# Substitutions in a minibinder against an oyster lipocalin-family protein

The surface covered by this 92-residue minibinder was largely hydrophobic: a helical stretch rich in phenylalanine and methionine, together with nearby loops. It belongs to a lipocalin/cytosolic fatty-acid binding domain-containing protein from Ostreidae, the oysters.

Target sequence, possibly one domain of the protein: FLMTRTANLNNIKLTRFGVLQIMDEIKNKFVGKWKLDRSERFEDFLRECGVNFFVRKMAGMASPVSEISVKEDDKVHISMVTSFMTQEDCFKLGEEFEKDMRGNKMVGKPSVVDGKIIIEYTPTDPSIKPQKVTREVINGELVQTMEIGDVTCKRFMKRMDSEV

Starting binder sequence: SNKELVEAFRRLLEKIKGNPAFRNHVKLGHDFIRAIEGAKSLAELIETMEILVLILRLIAKGLEERGNYELAREYFELAEKFKRRVEELKRQ

Predicted starting complex, target first:
Amino acid sequence: FLMTRTANLNNIKLTRFGVLQIMDEIKNKFVGKWKLDRSERFEDFLRECGVNFFVRKMAGMASPVSEISVKEDDKVHISMVTSFMTQEDCFKLGEEFEKDMRGNKMVGKPSVVDGKIIIEYTPTDPSIKPQKVTREVINGELVQTMEIGDVTCKRFMKRMDSEV
Amino acid sequence: SNKELVEAFRRLLEKIKGNPAFRNHVKLGHDFIRAIEGAKSLAELIETMEILVLILRLIAKGLEERGNYELAREYFELAEKFKRRVEELKRQ
């Protein structure tokens, strides 16, 4: 099997063929631009993250666009863009990456399980709470589930048509 | 001055307070006014005004998308007045 390669994904070995199948799933289900439609408990999630009152109000009023793409070297790129802020994650499946969240260094552990993109964020500072973000496409909507402490937030996004 | 900008903001809130669709905007606007008038430091004042600028712009954009262009312009103009004031305060 010259085309089969073993990859280490969260201490699970994965062949090159399996990686290509997962990447095809991501391309078919997730790739594109997604506009926020509605949220559940987003301000509660932000409060649990330590975000102050006025910033929570501002963030709750935003309607970001998320773009998900696949880059060279089997990297997944996820952005969230508003008129005042851009957030980006770029990672390979099974490889940890670093991210700054409001001045707190986090280690992100990405995986794909049952058609869901899952990223677990562990802070290097133990006084900061870990977070989990799960993305899945349900009935044509991108559903982003964000968990911190006992708070679960959902953000529902609709695929943008090819415009212009 | 800060007082002139706050009064301009109050006048805008008075203009819209009779419309139930803006009840939350009016309440939030008064929360900001109390925070500006009660700020305990220059740094706190600047931070509060910077957030207000972004919120006024978001409200203006939402009004523009709903076709309320005149009110949207009033919100954009107020946001820019606060932005200029923030830049003045940062030079102190």

All structures and binding outcomes here came from computation, and none was measured. Each step altered the best design so far, called the reference.

At the start, Leu28, Asp31, Phe32 and Ala35 on the binder's second helix gathered around target Phe54. On its third helix, Ile51, Leu54, Ile55, Leu58 and Ile59 ran from target Phe54 and Val55 across Met58 and Met61 to Phe84.

## Step 1: histidine 25 to tyrosine, phenylalanine 32 to valine, isoleucine 59 to methionine

Three substitutions were made where binder Phe32 lay against target Phe54, and where binder Ile59 and, faintly, His25 met target Met61. The predicted outcome for binding was a large decline. No reliable complex emerged. Valine may have left a gap beside target Phe54, though its effect was not isolated.

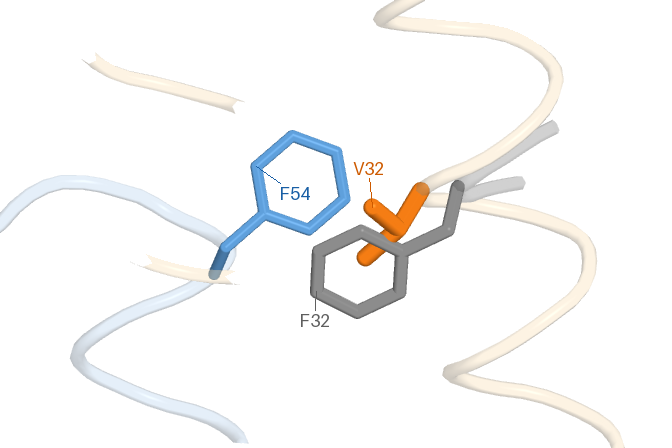
Binder phenylalanine 32 to valine is shown beside target Phe54, with the old side chain gray, the new one orange and target residues blue. The close-ups each come from a single predicted structure, whose polar contacts are dashed; the discussion ignores those that don't recur across predictions.

## Step 2: aspartate 31 to arginine, phenylalanine 32 to serine, alanine 35 to leucine

All three original residues touched target Phe54 from the second helix. Predicted binding, given these substitutions, dropped sharply. The binder could not be placed with confidence. Serine removed a broad nonpolar surface while its neighbours grew, which probably distorted the seat for the target's ring.

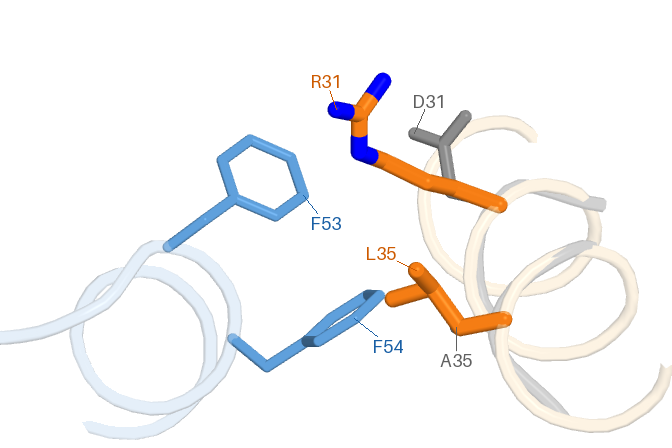
Binder aspartate 31 to arginine and alanine 35 to leucine are overlaid on the reference pose near target Phe53 and Phe54.

## Step 3: isoleucine 51 to leucine

Binder Ile51 rested on target Phe54 and Val55. With leucine there, modelled binding came out weaker than for the reference. Leu51 kept both partners, but binder Asp31, Ile55 and Leu58 lost their respective contacts with target Phe54, Met58 and Phe84. The two isomers differ in where they branch, so a small change in shape may have shifted how the whole binder sat.

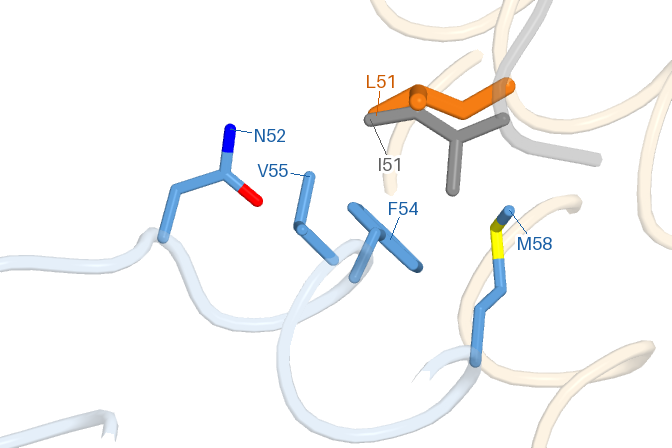
Binder isoleucine 51 to leucine is shown with target Asn52, Phe54, Val55 and Met58.

## Step 4: leucine 28 to glutamate, aspartate 31 to leucine, leucine 58 to valine

The binder was changed at Leu28, which touched target Phe54 and Lys57, at Asp31, also on Phe54, and at Leu58, which reached target Phe84. The computed outcome was a steep decline in binding. The pose was too uncertain to read. A charge beside the target's ring or a shorter reach toward its loop could each have contributed.

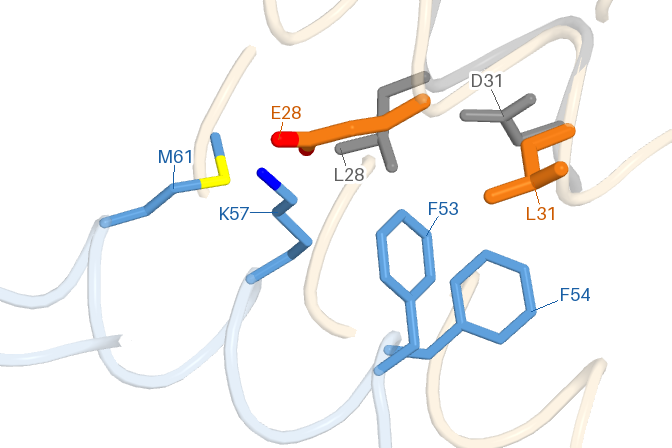
Binder leucine 28 to glutamate and aspartate 31 to leucine are overlaid on the reference pose beside target Phe53, Phe54, Lys57 and Met61.

## Step 5: leucine 28 to phenylalanine, isoleucine 51 to threonine, isoleucine 55 to tryptophan

Between them, the original residues covered target Phe54, Val55, Lys57, Met58 and Met61. Expected binding, given their replacement, fell far below the reference. No dependable arrangement was found. Two new rings may have crowded the interface while threonine thinned its nonpolar packing.

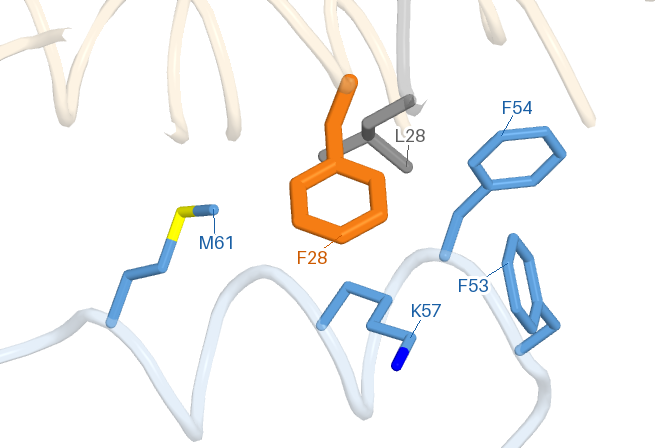
Binder leucine 28 to phenylalanine is shown with target Phe53, Phe54, Lys57 and Met61.

## Step 6: alanine 35 to isoleucine

The methyl group of binder Ala35 sat against target Phe54. With isoleucine in its place, predicted binding came out much weaker. This substitution alone left the docking uncertain. Isoleucine branches at the beta carbon, next to the backbone, where there may have been little room.

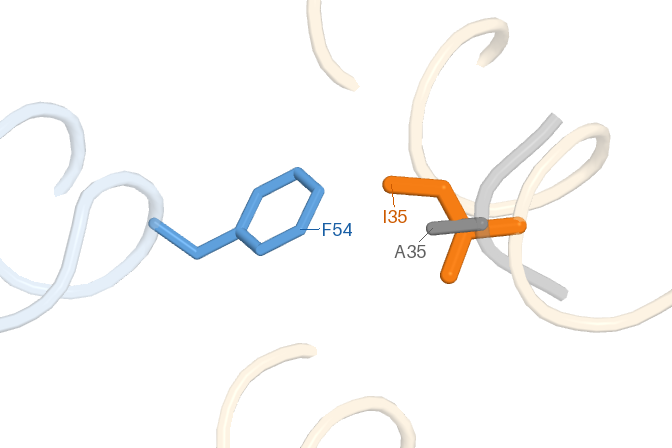
Binder alanine 35 to isoleucine is shown against target Phe54.

## Step 7: phenylalanine 32 to isoleucine, isoleucine 55 to methionine, isoleucine 59 to valine

Substitutions were made at binder Phe32, on target Phe54; Ile55, on target Met58 and Met61; and Ile59, also on Met61. The predicted outcome was essentially no change, and the starting design remained the reference.

Binder Ile32 still met Phe54, Met55 kept only Met58, and Val59 had no steady partner. Meanwhile, binder His25 and Leu28 settled against target Met61, and binder Lys61 reached target Ser83. These gains may have offset the losses. In this combination, position 32 did not need an aromatic ring.

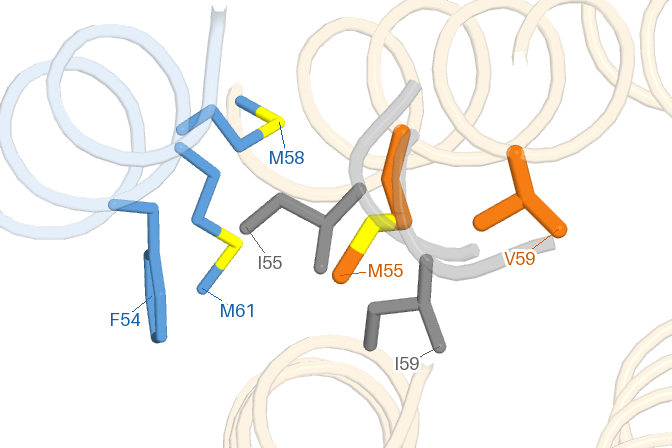
Binder isoleucine 55 to methionine and isoleucine 59 to valine are shown with target Phe54, Met58 and Met61.

## Step 8: phenylalanine 32 to tryptophan, glutamate 47 to aspartate, leucine 58 to phenylalanine

Binder Phe32 and Leu58 contacted target Phe54 and Phe84 respectively, while Glu47 on the third helix grazed target Asn52. Modelled binding, given the three substitutions, dropped heavily. There was no trustworthy pose to explain why. Tryptophan might have been too large for position 32, but its companions could not be cleared.

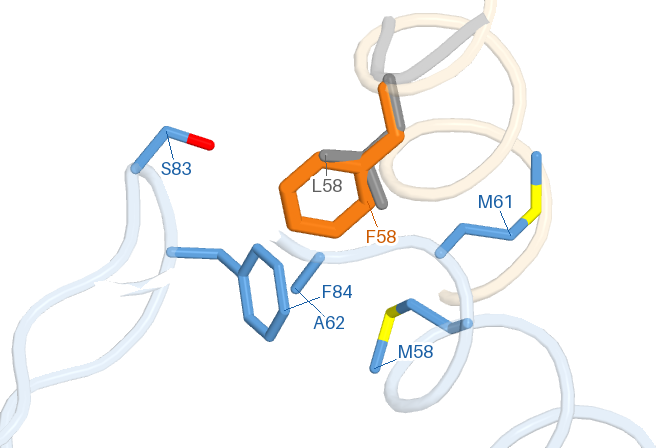
Binder leucine 58 to phenylalanine is overlaid on the reference pose among target Met58, Met61, Ala62, Ser83 and Phe84.

## Step 9: alanine 35 to valine

Binder Ala35 offered target Phe54 only a methyl group. With valine there, computed binding came out far weaker than for the reference. The complex could not be modelled reliably. Valine is smaller than isoleucine but shares its beta branch, suggesting that bulk near the helix backbone mattered more than length.

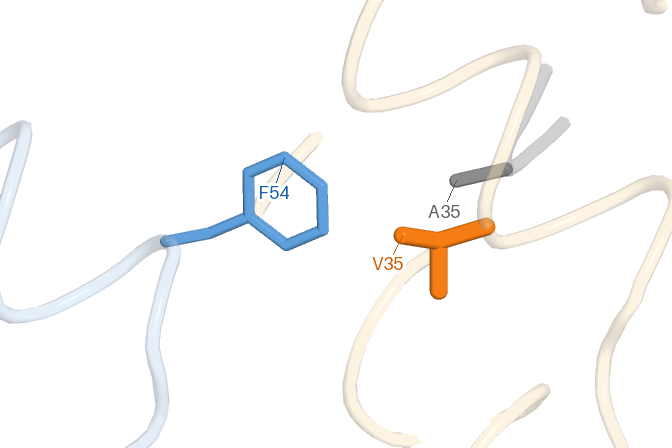
Binder alanine 35 to valine is shown next to target Phe54.

## Step 10: leucine 58 to tryptophan

Binder Leu58, whose only partner was target Phe84, was changed to tryptophan. The predicted outcome for binding was an improvement, and this variant became the reference.

Trp58 spanned target Met58, Met61, Ala62, Ser83 and Phe84. Its broad indole ring probably filled space between the target's helix and loop that leucine could not. The surrounding packing also shifted: binder Asn24 and His25 gained target Met61, binder Ile55 and Ile59 lost it, and binder Leu54 left target Met58.

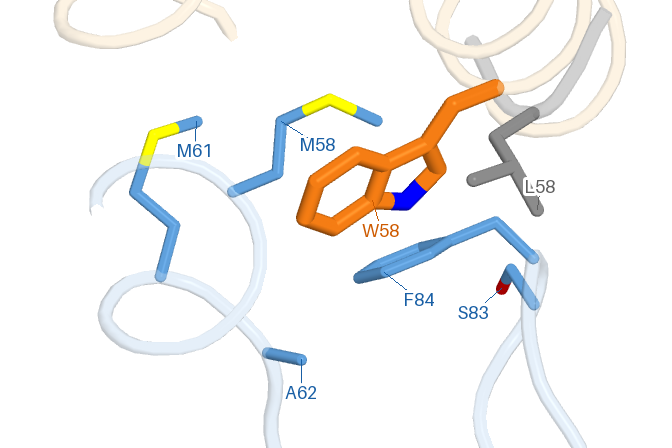
Binder leucine 58 to tryptophan is shown among target Met58, Met61, Ala62, Ser83 and Phe84, with the old binder laid onto the new pose.

## Step 11: aspartate 31 to valine, alanine 35 to aspartate, isoleucine 55 to leucine

In the Trp58 reference, binder Asp31 and Ala35 flanked target Phe54, and binder Ile55 touched target Met58. Predicted binding, given these substitutions, rose, and all three were carried forward.

Each new residue kept its predecessor's partner. In addition, binder Glu47 formed a hydrogen bond to target Asn52, and binder Thr48 joined the packing around Phe54. The set may have seated this end of the binder more closely, but no single substitution could be credited.

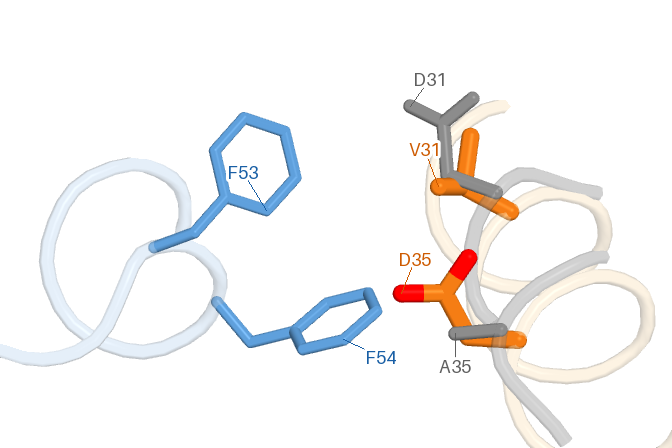
Binder aspartate 31 to valine and alanine 35 to aspartate are shown with target Phe53 and Phe54.

## Step 12: asparagine 24 to leucine, leucine 55 to threonine, lysine 61 to threonine

Binder Asn24, on the second helix, lay against target Met61. On the third, Leu55 met target Met58 and Lys61 hydrogen-bonded to the backbone of target Ser83. With all three replaced, modelled binding came out much weaker. No convincing pose remained. Threonine was probably too short to keep lysine's hydrogen bond, and may also have covered methionine less well than leucine did.

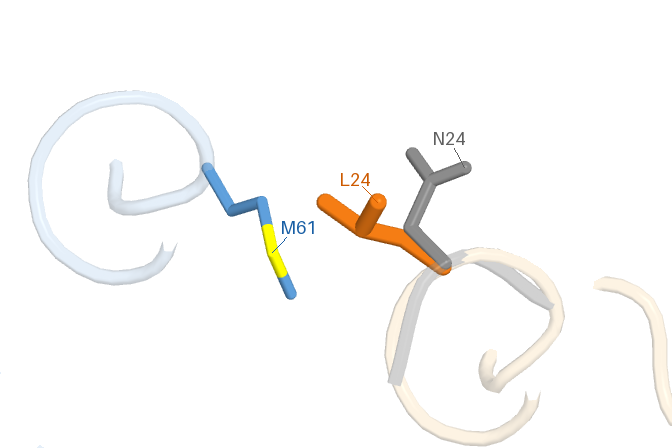
Binder asparagine 24 to leucine is overlaid on the reference pose beside target Met61.

## Step 13: isoleucine 51 to threonine

Binder Ile51, by then touching target Asn52, Phe54 and Val55, was changed to threonine. The computed outcome was a decline in binding. Thr51 retained only Phe54. Threonine keeps the beta branch but is smaller and polar, so alongside the leucine result this suggested a need for both isoleucine's shape and its nonpolar bulk.

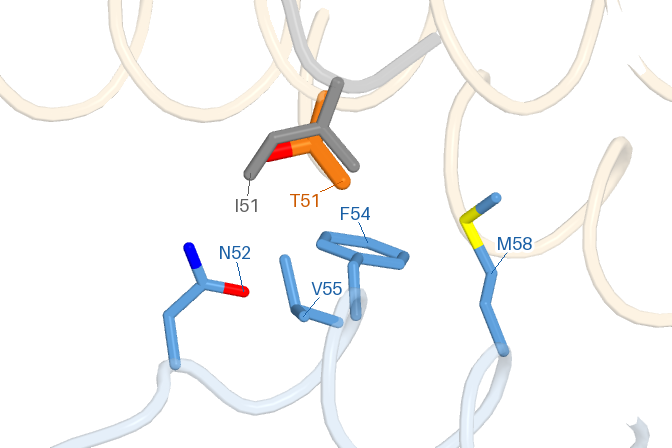
Binder isoleucine 51 to threonine is shown with target Asn52, Phe54, Val55 and Met58.

## Step 14: aspartate 35 to glutamate

Binder Asp35 bordered target Phe54. Expected binding, given the longer glutamate, stayed about level, and the reference kept aspartate. Glu35 made the same contact. Neither acid branches at the beta carbon, which fitted the idea of crowding near the backbone, although valine and isoleucine had been tried in a different background.

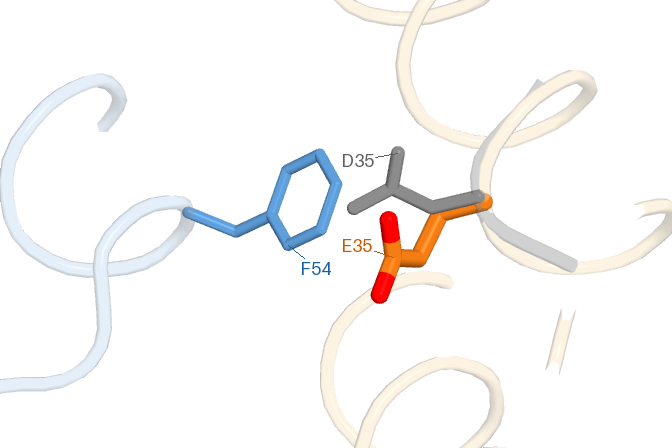
Binder aspartate 35 to glutamate is shown beside target Phe54.

## Step 15: valine 31 to aspartate, alanine 43 to glutamate, leucine 55 to phenylalanine

Binder Val31 and Leu55 touched target Phe54 and Met58 respectively, while Ala43 on the third helix had no lasting partner. With these substitutions, predicted binding came out about equal to the reference, which was retained. Asp31 and Phe55 preserved the contacts, and Glu43 likewise made no steady one. All three positions seemed tolerant, unless opposing effects cancelled.

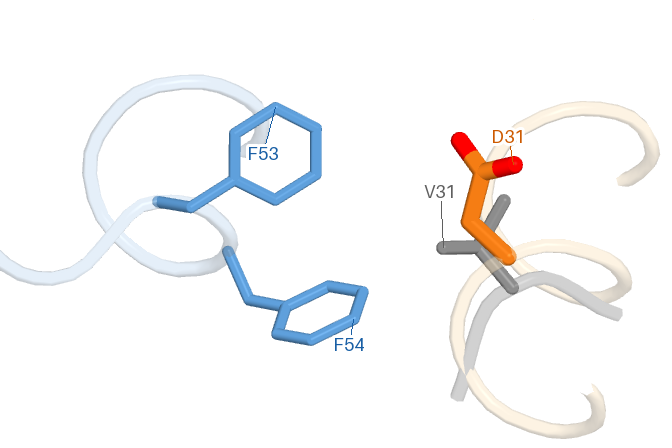
Binder valine 31 to aspartate is shown with target Phe53 and Phe54.

## Step 16: asparagine 24 to methionine, phenylalanine 32 to tyrosine, glutamate 47 to serine

The binder was changed at Asn24, on target Met61; Phe32, on target Phe54; and Glu47, hydrogen-bonded to target Asn52. The predicted outcome was a large decline in binding. The binder's placement became unreliable. Burial of tyrosine's hydroxyl and loss of glutamate's hydrogen bond were both plausible causes that could not be separated.

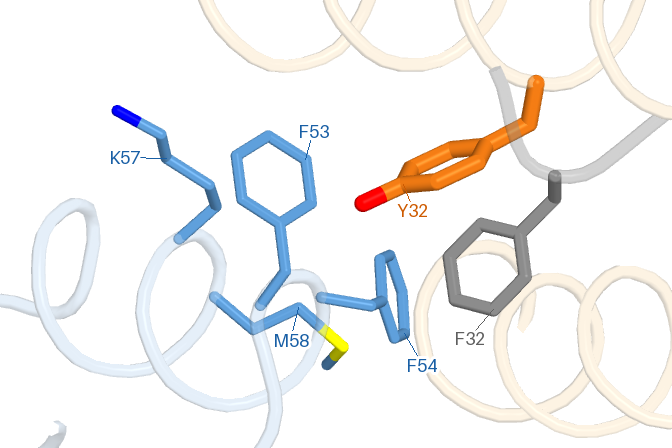
Binder phenylalanine 32 to tyrosine is shown with target Phe53, Phe54, Lys57 and Met58.

## The resulting design

The best design was that of step 11, combining aspartate 31 to valine, alanine 35 to aspartate, isoleucine 55 to leucine and leucine 58 to tryptophan. Its predicted binding was far better than the starting design's, and its interface was modelled with confidence.

Final binder sequence: SNKELVEAFRRLLEKIKGNPAFRNHVKLGHVFIRDIEGAKSLAELIETMEILVLLLRWIAKGLEERGNYELAREYFELAEKFKRRVEELKRQ

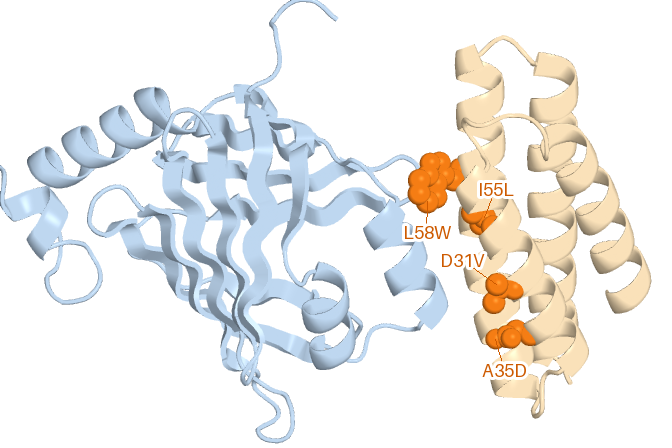
The whole final complex is shown with the target pale blue, the binder pale orange and the side chains that differ from the start as orange spheres.

## What this target wants from a binder

The predictions favored two hydrophobic anchors. One was binder Trp58, bridging the target's helical methionines and its Ser83 and Phe84 loop. The other was a close enclosure of target Phe54 built around binder Leu28, Phe32 and Ile51. Isoleucine outranked both leucine and threonine at position 51. Position 32 accepted isoleucine in one combination, whereas valine, serine, tryptophan and tyrosine appeared only in combinations that fared much worse.

Around these anchors, the favored design held binder Asn24 and His25 against target Met61, and used the long polar side chains of Glu47 and Lys61 to hydrogen-bond to target Asn52 and the Ser83 backbone. None of those four was tested alone. Binder position 55 accommodated several sizeable nonpolar residues against target Met58, position 31 took valine or aspartate, and position 35 took alanine, aspartate or glutamate.

The predictions argued most directly against beta-branched residues at binder position 35 and against reshaping or shrinking Ile51. More tentatively, they discouraged shortening the hydrogen-bonding side chains at either end of the interface.